Designing a minibinder against a Paenibacillus ricin domain

The target is a RICIN domain-containing protein from Paenibacillus.

Target sequence: MDFFDLTPAEPAAWTGSIYKLINPNSGKGLDVAGGERGNGTNVQIWEDNNTSAQEWRVTSLGDGAYTLINPNSGRALDVAGTGTADGTNVHIWDDFGGNPAQRWAIIRSNNGYKLINPNSGKALDVAGGGTANGTNVQIWSDYGNAAQTWQLYRK

Starting binder sequence: RSYEELVRIAERTLRLYERQFEELIEGGDLEKTDSFVPYLEMTFDDVNENSPSPESRRLIRRLRRKIRRYRRRRAQ

Co-folded model of the target and the binder:
Amino acid sequence: MDFFDLTPAEPAAWTGSIYKLINPNSGKGLDVAGGERGNGTNVQIWEDNNTSAQEWRVTSLGDGAYTLINPNSGRALDVAGTGTADGTNVHIWDDFGGNPAQRWAIIRSNNGYKLINPNSGKALDVAGGGTANGTNVQIWSDYGNAAQTWQLYRK
Amino acid sequence: RSYEELVRIAERTLRLYERQFEELIEGGDLEKTDSFVPYLEMTFDDVNENSPSPESRRLIRRLRRKIRRYRRRRAQ
């Protein structure tokens, strides 16, 4: 029985384990732009640099969804405007306890996982499949492709 | 998701956020409550642009009145 395969939503994951999320296509990590802390700070990919900008506490909400909280800011990975359209931006915002914009299902895909926002049904997506530092991250229709594949490394 | 489903989702979200706003106000965490206001405004914008309905317009008007009341009290 494999789940993160899917598995790695271990019981310990909802105890607040910290991960970096690497997009294998680019080799880059999910990154809070500039390491800033404020509401609305953008999220991007950036070279894996072991900074606090790339740390995400993954916590189970108990129903198959998770929040991803950047410990440096205390803020959640959040779909801007609680939007549902392709290209809706992703940023950080105050943690409101797993609001529809702040919920992510983590599902095995390719050689990693896709992160699906259940409200929209859409995947966390590297815009245009880009590989450069600073490439934007958004939600987009779930194609299960390389732009939507993430590997979670426990810190 | 069909358009009708997106409308239903938007209406449910607005009702949830109305309850959360009331709870934040009652709970007295002014900083978090202050930050919820622009969060709501972004949600209103998205709903109006992508999934408007007569019900969502009514909910948004009601929430905007609550925001104005909160801001007046905050200014005291």
């Amino acid at each position: 029985m494999d789940f993160f395969d899917l598995t790695p939503a271990e019981p310990a994951a909802w105890t607040g384990s910290i991960y970096k999320l690497i997009n294998p296509n680019s080799g880059k990590g999910l990154d809070v732009a500039g390491g800033e802390r404020g509401n609305g700070t953008n999220v991007q990919i950036w070279e894996d640099n072991n900074t606090s900008a790339q740390e995400w506490r993954v916590t189970s909400l108990g129903d198959g969804a998770y929040t991803l909280i950047n410990p440096n800011s205390g803020r959640a990975l959040d779909v801007a405007g609680t939007g549902t359209a392709d290209g809706t931006n992703v940023h950080i915002w105050d943690d409101f306890g797993g609001n529809p914009a702040q919920r992510w299902a983590i599902i095995r895909s390719n050689n990693g996982y896709k992160l699906i926002n259940p409200n929209s049904g859409k995947a966390l997506d590297v815009a245009g499949g880009g590989t450069a530092n600073g490439t934007n991250v958004q939600i987009w229709s779930d194609y299960g492709n390389a732009a939507q594949t993430w590997q979670l490394y426990r810190k | 998701r069909s358009y009708e489903e997106l409308v239903r989702i938007a209406e449910r979200t607005l009702r949830l956020y109305e309850r959360q706003f009331e709870e934040l106000i009652e709970g007295g965490d002014l900083e978090k409550t202050d930050s919820f206001v622009p969060y709501l405004e972004m949600t209103f914008d998205d709903v109006n642009e992508n999934s408007p309905s007569p019900e969502s317009r009514r909910l948004i008007r009601r929430l905007r009145r609550k925001i104005r009341r909160y801001r007046r009290r905050r200014a005291q």

All structures and binding effects described here come from prediction rather than measurement.

The binder's Tyr17, in helix 1, hydrogen-bonds to the target's Thr82 and rests against its Asn99 and Pro100. What does Tyr17Pro do?

Result: Predicted affinity is far lower, and no reliable bound arrangement emerges. Proline lacks the aromatic ring and hydroxyl, and it probably distorts the helix as well. The starting design remains the current lead.

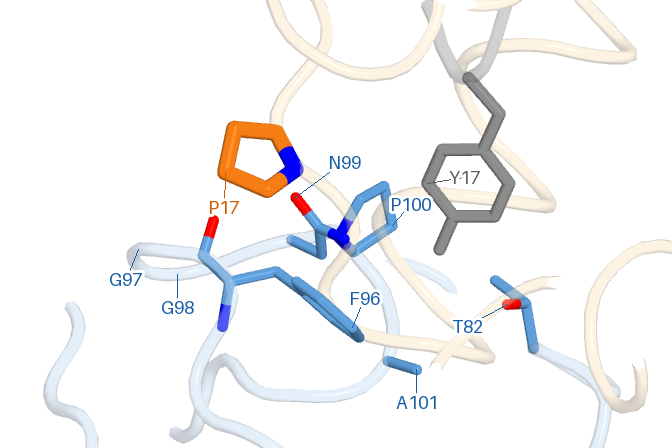
Tyr17Pro laid onto the earlier design's pose near target Thr82, Asn99 and Pro100, with the old side chain gray, the new one orange and target residues blue. These views use one predicted model apiece and draw its polar contacts as dashes; only those that persist from model to model count as bonds in the text.

In binder helix 2, Pro38 lies against the target's Trp93. How does Pro38Glu fare?

Result: The mutant is predicted to bind more tightly and becomes the current lead. Glu38 still lies against Trp93. Binder Ser35 trades its backbone hydrogen bond to Trp93 for side-chain bonds to target Trp93 and Asn39, while binder Tyr39 gains one to the backbone of target Val79. Removing proline may let the helix seat these neighbors better.

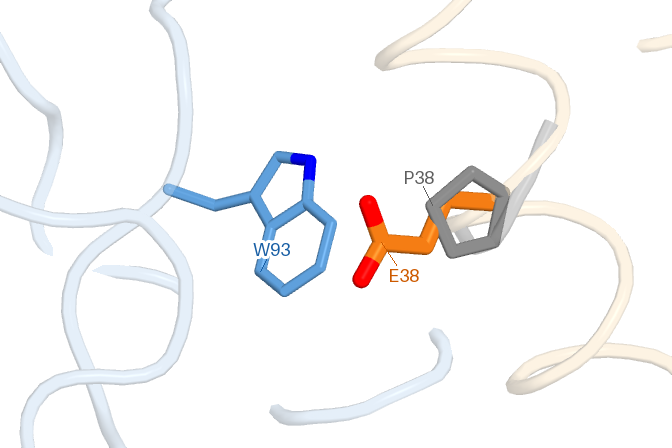
Pro38Glu beside target Trp93.

Binder Ser35 now hydrogen-bonds to the target's Asn39, Trp93 and Asp94. What happens with Ser35Asn?

Result: This mutant underperforms in silico. Asn35 keeps only the bond to Asp94, suggesting that a small hydroxyl fits among these partners better than a bulkier amide.

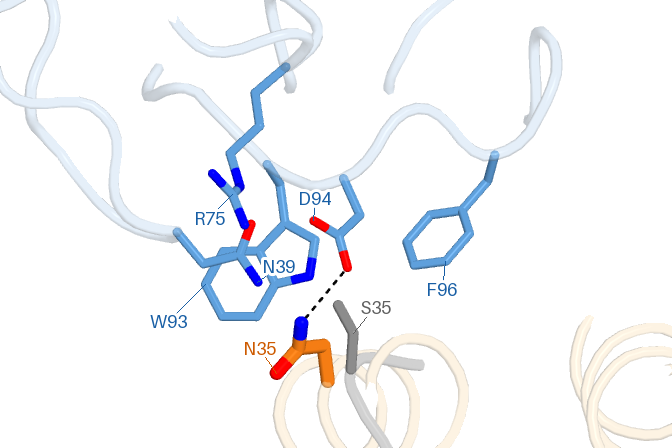
Ser35Asn with target Asn39, Trp93 and Asp94.

Glu38 of the binder leans on the target's Trp93. What follows when Glu38Lys reverses its charge?

Result: The mutant is a much poorer predicted binder. Lys38 still meets Trp93, but binder Tyr39 loses its backbone partners at target Val79 and Gly81, along with its packing on Gly81. The cost may come through that neighbor, though the contacts do not show why lysine disturbs it.

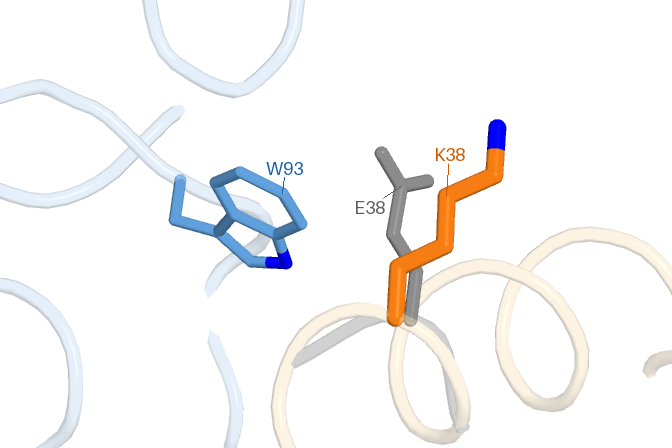
Glu38Lys next to target Trp93.

Phe36, in binder helix 2, packs against the target's Phe96. What is the effect of adding a hydroxyl through Phe36Tyr?

Result: Predicted affinity is much lower, with no dependable model of the complex. Perhaps the hydroxyl crowds a snug aromatic contact or is buried without a partner, but there are no trustworthy contacts to check.

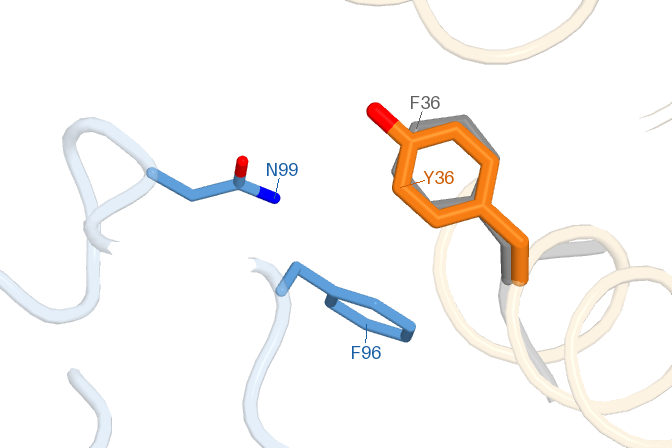
Phe36Tyr near target Phe96 and Asn99.

At the binder's N-terminus, Arg1 hydrogen-bonds to the backbone of target Pro118 and Ser120 and packs on Ser120. Where does Arg1Met leave the design?

Result: Predicted affinity is about the same, and Arg1 stays. Met1 only grazes Ser120. Bonds made by an exposed, probably mobile chain end seem to contribute little.

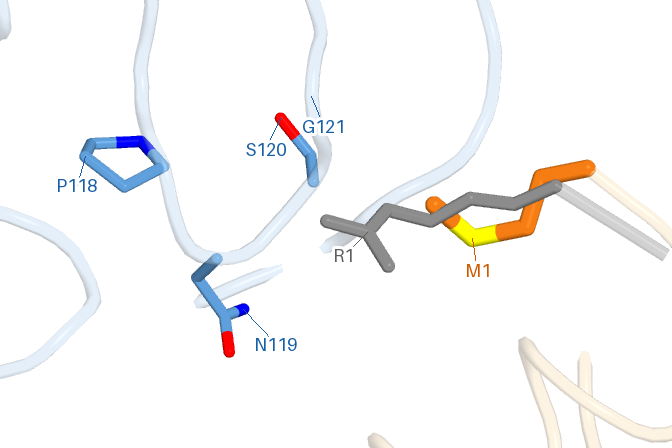
Arg1Met by target Pro118 and Ser120.

Thr43, in binder helix 2, packs on the target's Gly81 and hydrogen-bonds to its backbone. How does Thr43Asn compare?

Result: It is predicted to bind far more weakly. Asn43 keeps the hydrogen bond but not the packing, and binder Tyr39 again loses its hold on target Val79 and Gly81. Threonine's compact shape may be what lets this target loop settle against Tyr39.

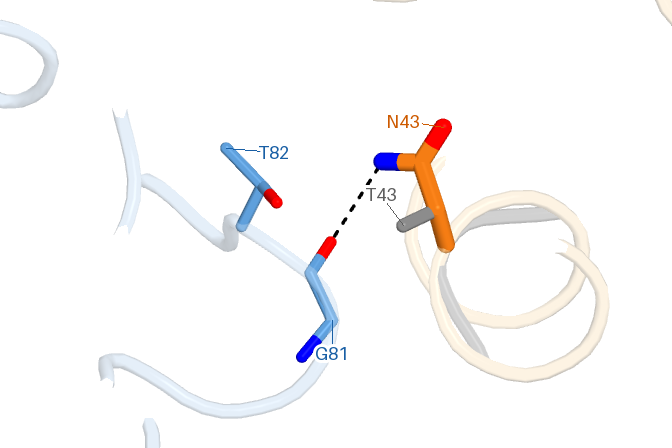
Thr43Asn with target Gly81 and Thr82.

Farther along helix 2, binder Asp46 only brushes the target loop from Gly81 to Thr84. What comes of Asp46Glu?

Result: The mutant outperforms the current lead in silico and takes its place. Glu46 packs against target Gly81 and Gly83. The extra methylene probably supplies the reach to lie along these glycines, whose lack of side chains leaves the backbone accessible.

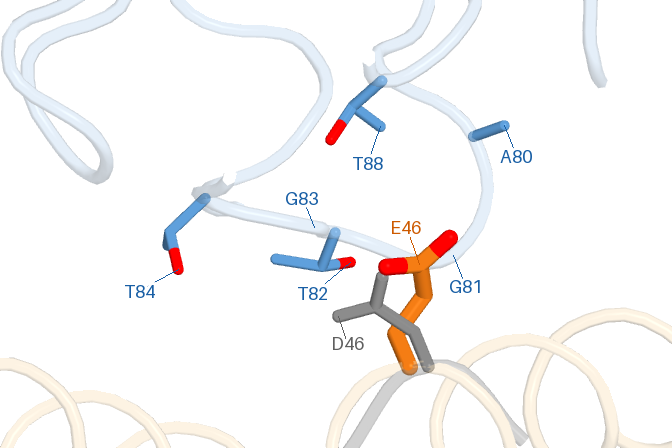
Asp46Glu along the target loop from Ala80 to Thr84.

Ile9, in binder helix 1, makes only glancing contact with the target's Thr84 and Asn119. What does Ile9Tyr bring?

Result: The mutant underperforms by a wide margin in silico. Tyr9 merely skims Asn119, so the larger ring adds no real interface. The contacts do not explain so large a loss, which might arise in the binder's own packing.

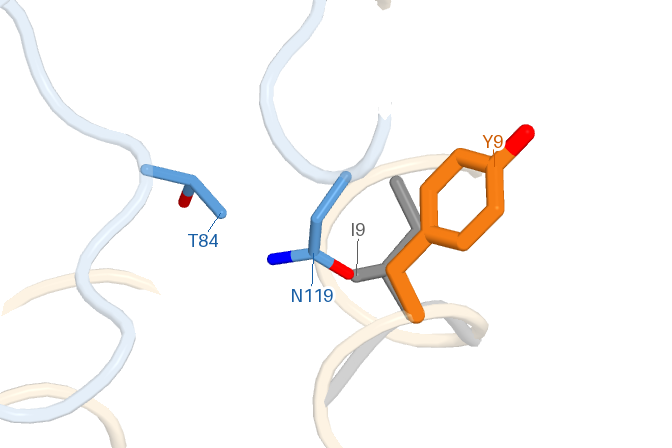
Ile9Tyr near target Thr84 and Asn119.

Binder Ser35 still bonds to target Asn39, Trp93 and Asp94. How does the site respond to Ser35Asp?

Result: Predicted affinity is lower. Asp35 bonds only to Asn39 and brings its negative charge close to Asp94, while binder Gln20 loses its bond to the backbone of target Phe96. Repulsion probably contributes, but neutral asparagine also falls short, so serine's size and geometry seem to matter too.

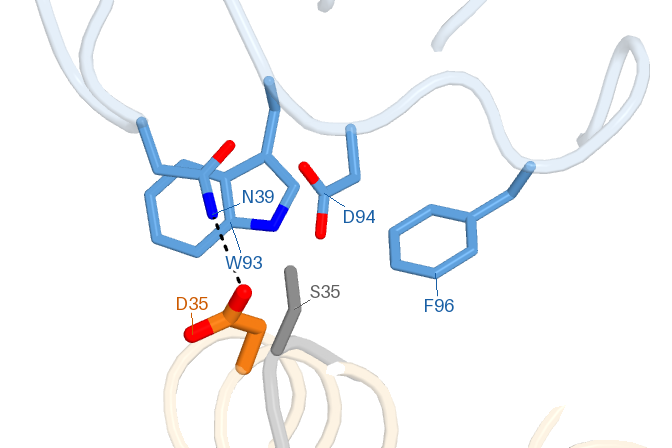
Ser35Asp among target Asn39, Trp93 and Asp94.

With binder Glu38 resting on the target's Trp93, what does the hydrophobic change Glu38Val do?

Result: This is a poorer predicted binder. Val38 packs on Trp93, yet binder Tyr39 loses its bonds to the backbone of target Val79 and Gly81, and binder Tyr17 loses one to target Asn99. Proline, lysine, valine and glutamate all touch Trp93, so glutamate's advantage seems to lie in how the surrounding residues sit.

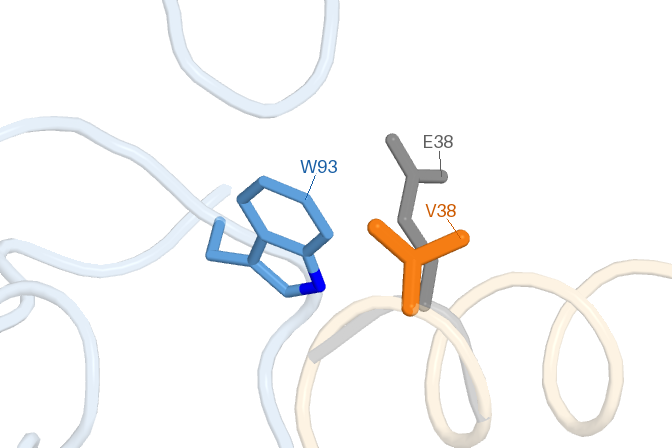
Glu38Val against target Trp93.

Met42, in binder helix 2, lies across the target's His91 and Trp93. What happens with Met42Arg?

Result: The mutant is predicted to bind much more weakly. Arg42 keeps Trp93 but loses His91, and the distant binder Arg1 loses its bond to the backbone of target Pro118. A charged, strongly hydrated tip probably suits this aromatic patch less well than methionine's flexible, nonpolar chain.

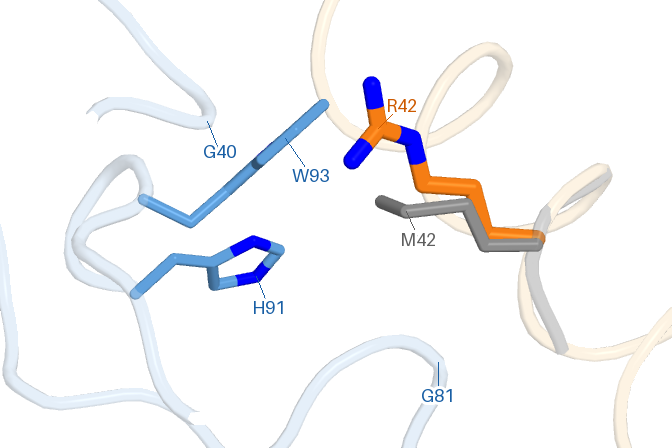
Met42Arg with target His91 and Trp93.

Binder Thr43 hydrogen-bonds to the backbone of target Gly81. How does Thr43Ile, which keeps the branching but drops the hydroxyl, perform?

Result: Predicted affinity is far lower. Ile43 packs on Gly81 without the bond, and binder Met42 gains contact with target Ala80 and Gly81, but binder Tyr39 loses its hold on target Val79 and Gly81. Taken with the asparagine mutant, this suggests the position needs both a hydrogen bond and threonine's small shape.

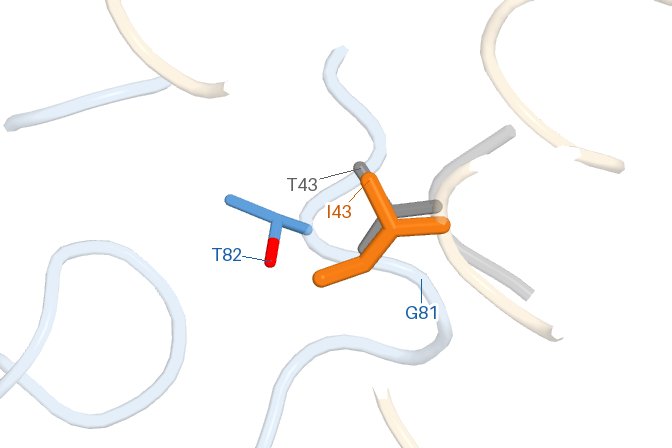
Thr43Ile by target Gly81 and Thr82.

Asn50, late in binder helix 2, scarcely reaches the target's Ala85. What does Asn50Arg do?

Result: The mutant performs about the same in silico, so Asn50 is kept. Arg50 does pack on Ala85, but a small contact at the rim may be worth little more than the cost of ordering a long side chain.

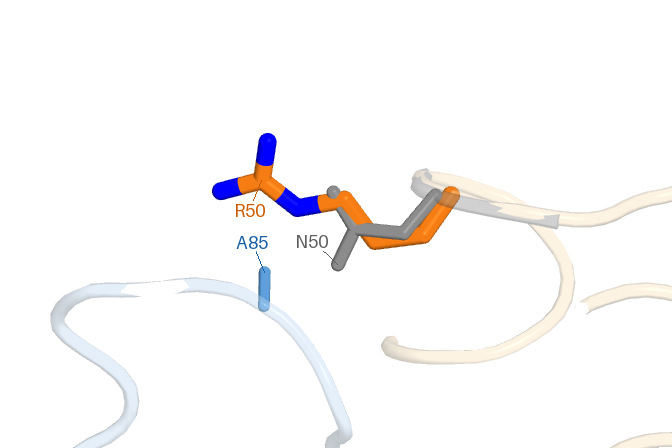
Asn50Arg beside target Ala85.

In binder helix 1, Gln20 hydrogen-bonds to the backbone of the target's Phe96. How does Gln20Met fare?

Result: It is a better predicted binder and becomes the current lead. Met20 gives up the bond and packs against target Phe96 and Asn99. Covering the aromatic ring is plausibly worth more than a hydrogen bond that competes with water.

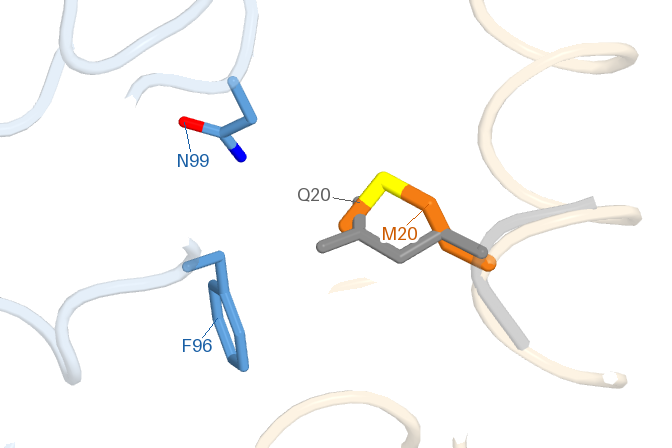
Gln20Met with target Phe96 and Asn99.

Binder Tyr39 hydrogen-bonds to target Asp78 and Thr82 and to the backbone of Val79, Gly81 and Thr82, while packing on Asp78, Gly81 and Trp93. What comes of Tyr39His?

Result: The mutant is predicted to bind more weakly. His39 retains a bond to Thr82 and contact with Trp93, and binder Ser35 gains packing on target Asp94, but the links to Asp78, Val79 and Gly81 disappear. The shorter ring probably cannot reach as deep as tyrosine's hydroxyl.

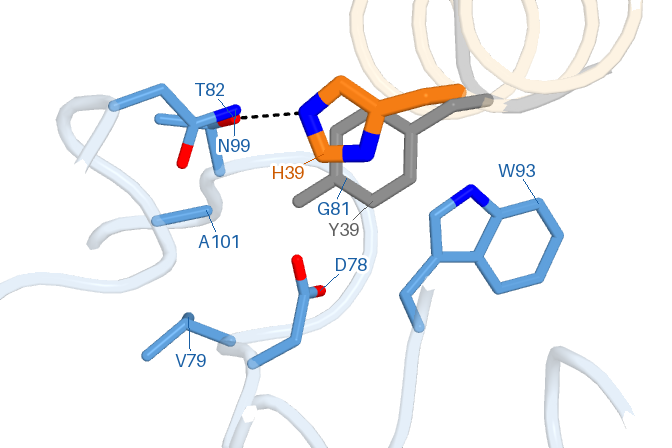
Tyr39His among target Asp78, Val79, Gly81, Thr82 and Trp93.

Lys32, in binder helix 2, hydrogen-bonds to the backbone of target Asp95 and lies along target Phe96. What is the effect of Lys32Leu?

Result: The mutant is a far poorer predicted binder, and its placement on the target is too uncertain to interpret. Lysine may serve here because its chain covers the ring while its positive tip bonds to an acidic stretch of the target, which leucine cannot do.

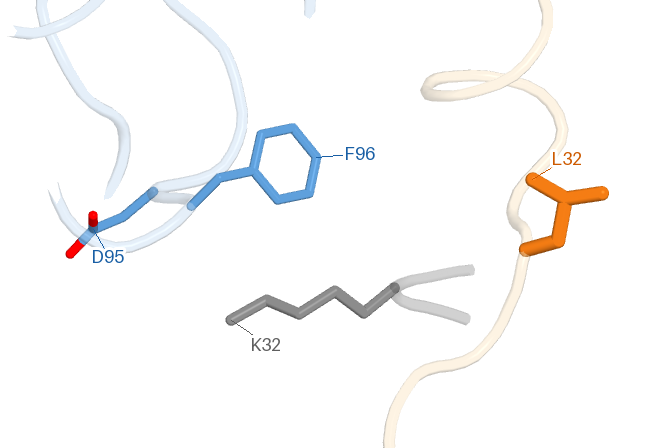
Lys32Leu laid onto the earlier design's pose, with target Asp95 and Phe96.

Binder Met42 spans the target's His91 and Trp93. How does the shorter side chain of Met42Thr compare?

Result: It underperforms in silico, so Met42 stays. Thr42 packs on target Gly81 and leaves both rings. Since arginine has the length and also does poorly, the site seems to prefer reach and nonpolar character together.

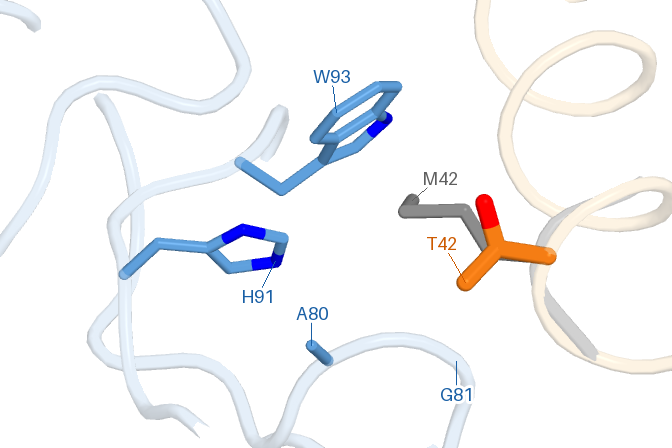
Met42Thr near target Gly81, His91 and Trp93.

The best design overall carries Gln20Met, Pro38Glu and Asp46Glu. Its predicted affinity is far higher than that of the starting design, and its interface is modelled with confidence.

Final binder sequence: RSYEELVRIAERTLRLYERMFEELIEGGDLEKTDSFVEYLEMTFDEVNENSPSPESRRLIRRLRRKIRRYRRRRAQ

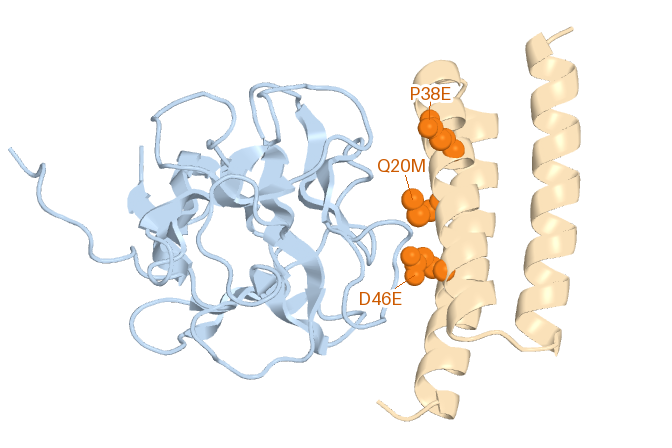
The whole final complex, with the target pale blue, the binder pale orange and the side chains that differ from the start as orange spheres.

What, then, does this target want from a binder? The predictions favor close, largely nonpolar cover for its aromatic residues. Target Phe96 is met by binder Met20, Phe36 and the chain of Lys32, whose tip bonds to the backbone of target Asp95. Target Trp93 is met by binder Glu38, Tyr39 and Met42, with the methionine extending to target His91.

They also favor precisely placed hydroxyls. Binder Tyr39 reaches target Asp78 and the loop from Val79 to Thr82, Thr43 bonds to the backbone of target Gly81, Ser35 fits among target Asn39, Trp93 and Asp94, and Tyr17 bridges target Thr82 and Asn99. At binder position 46, glutamate has the length to lie on target Gly81 and Gly83. The changes tried at binder positions 1 and 50 make little predicted difference.

In the binder, the predictions argue against proline at 17 or 38, tyrosine at 9 or 36, leucine at 32, a charged or short residue at 42, and a larger or acidic one at 35, next to target Asp94. Changes that loosen binder Tyr39 from the target's glycine-rich loop are repeatedly disfavored, even when the new side chain keeps a contact of its own.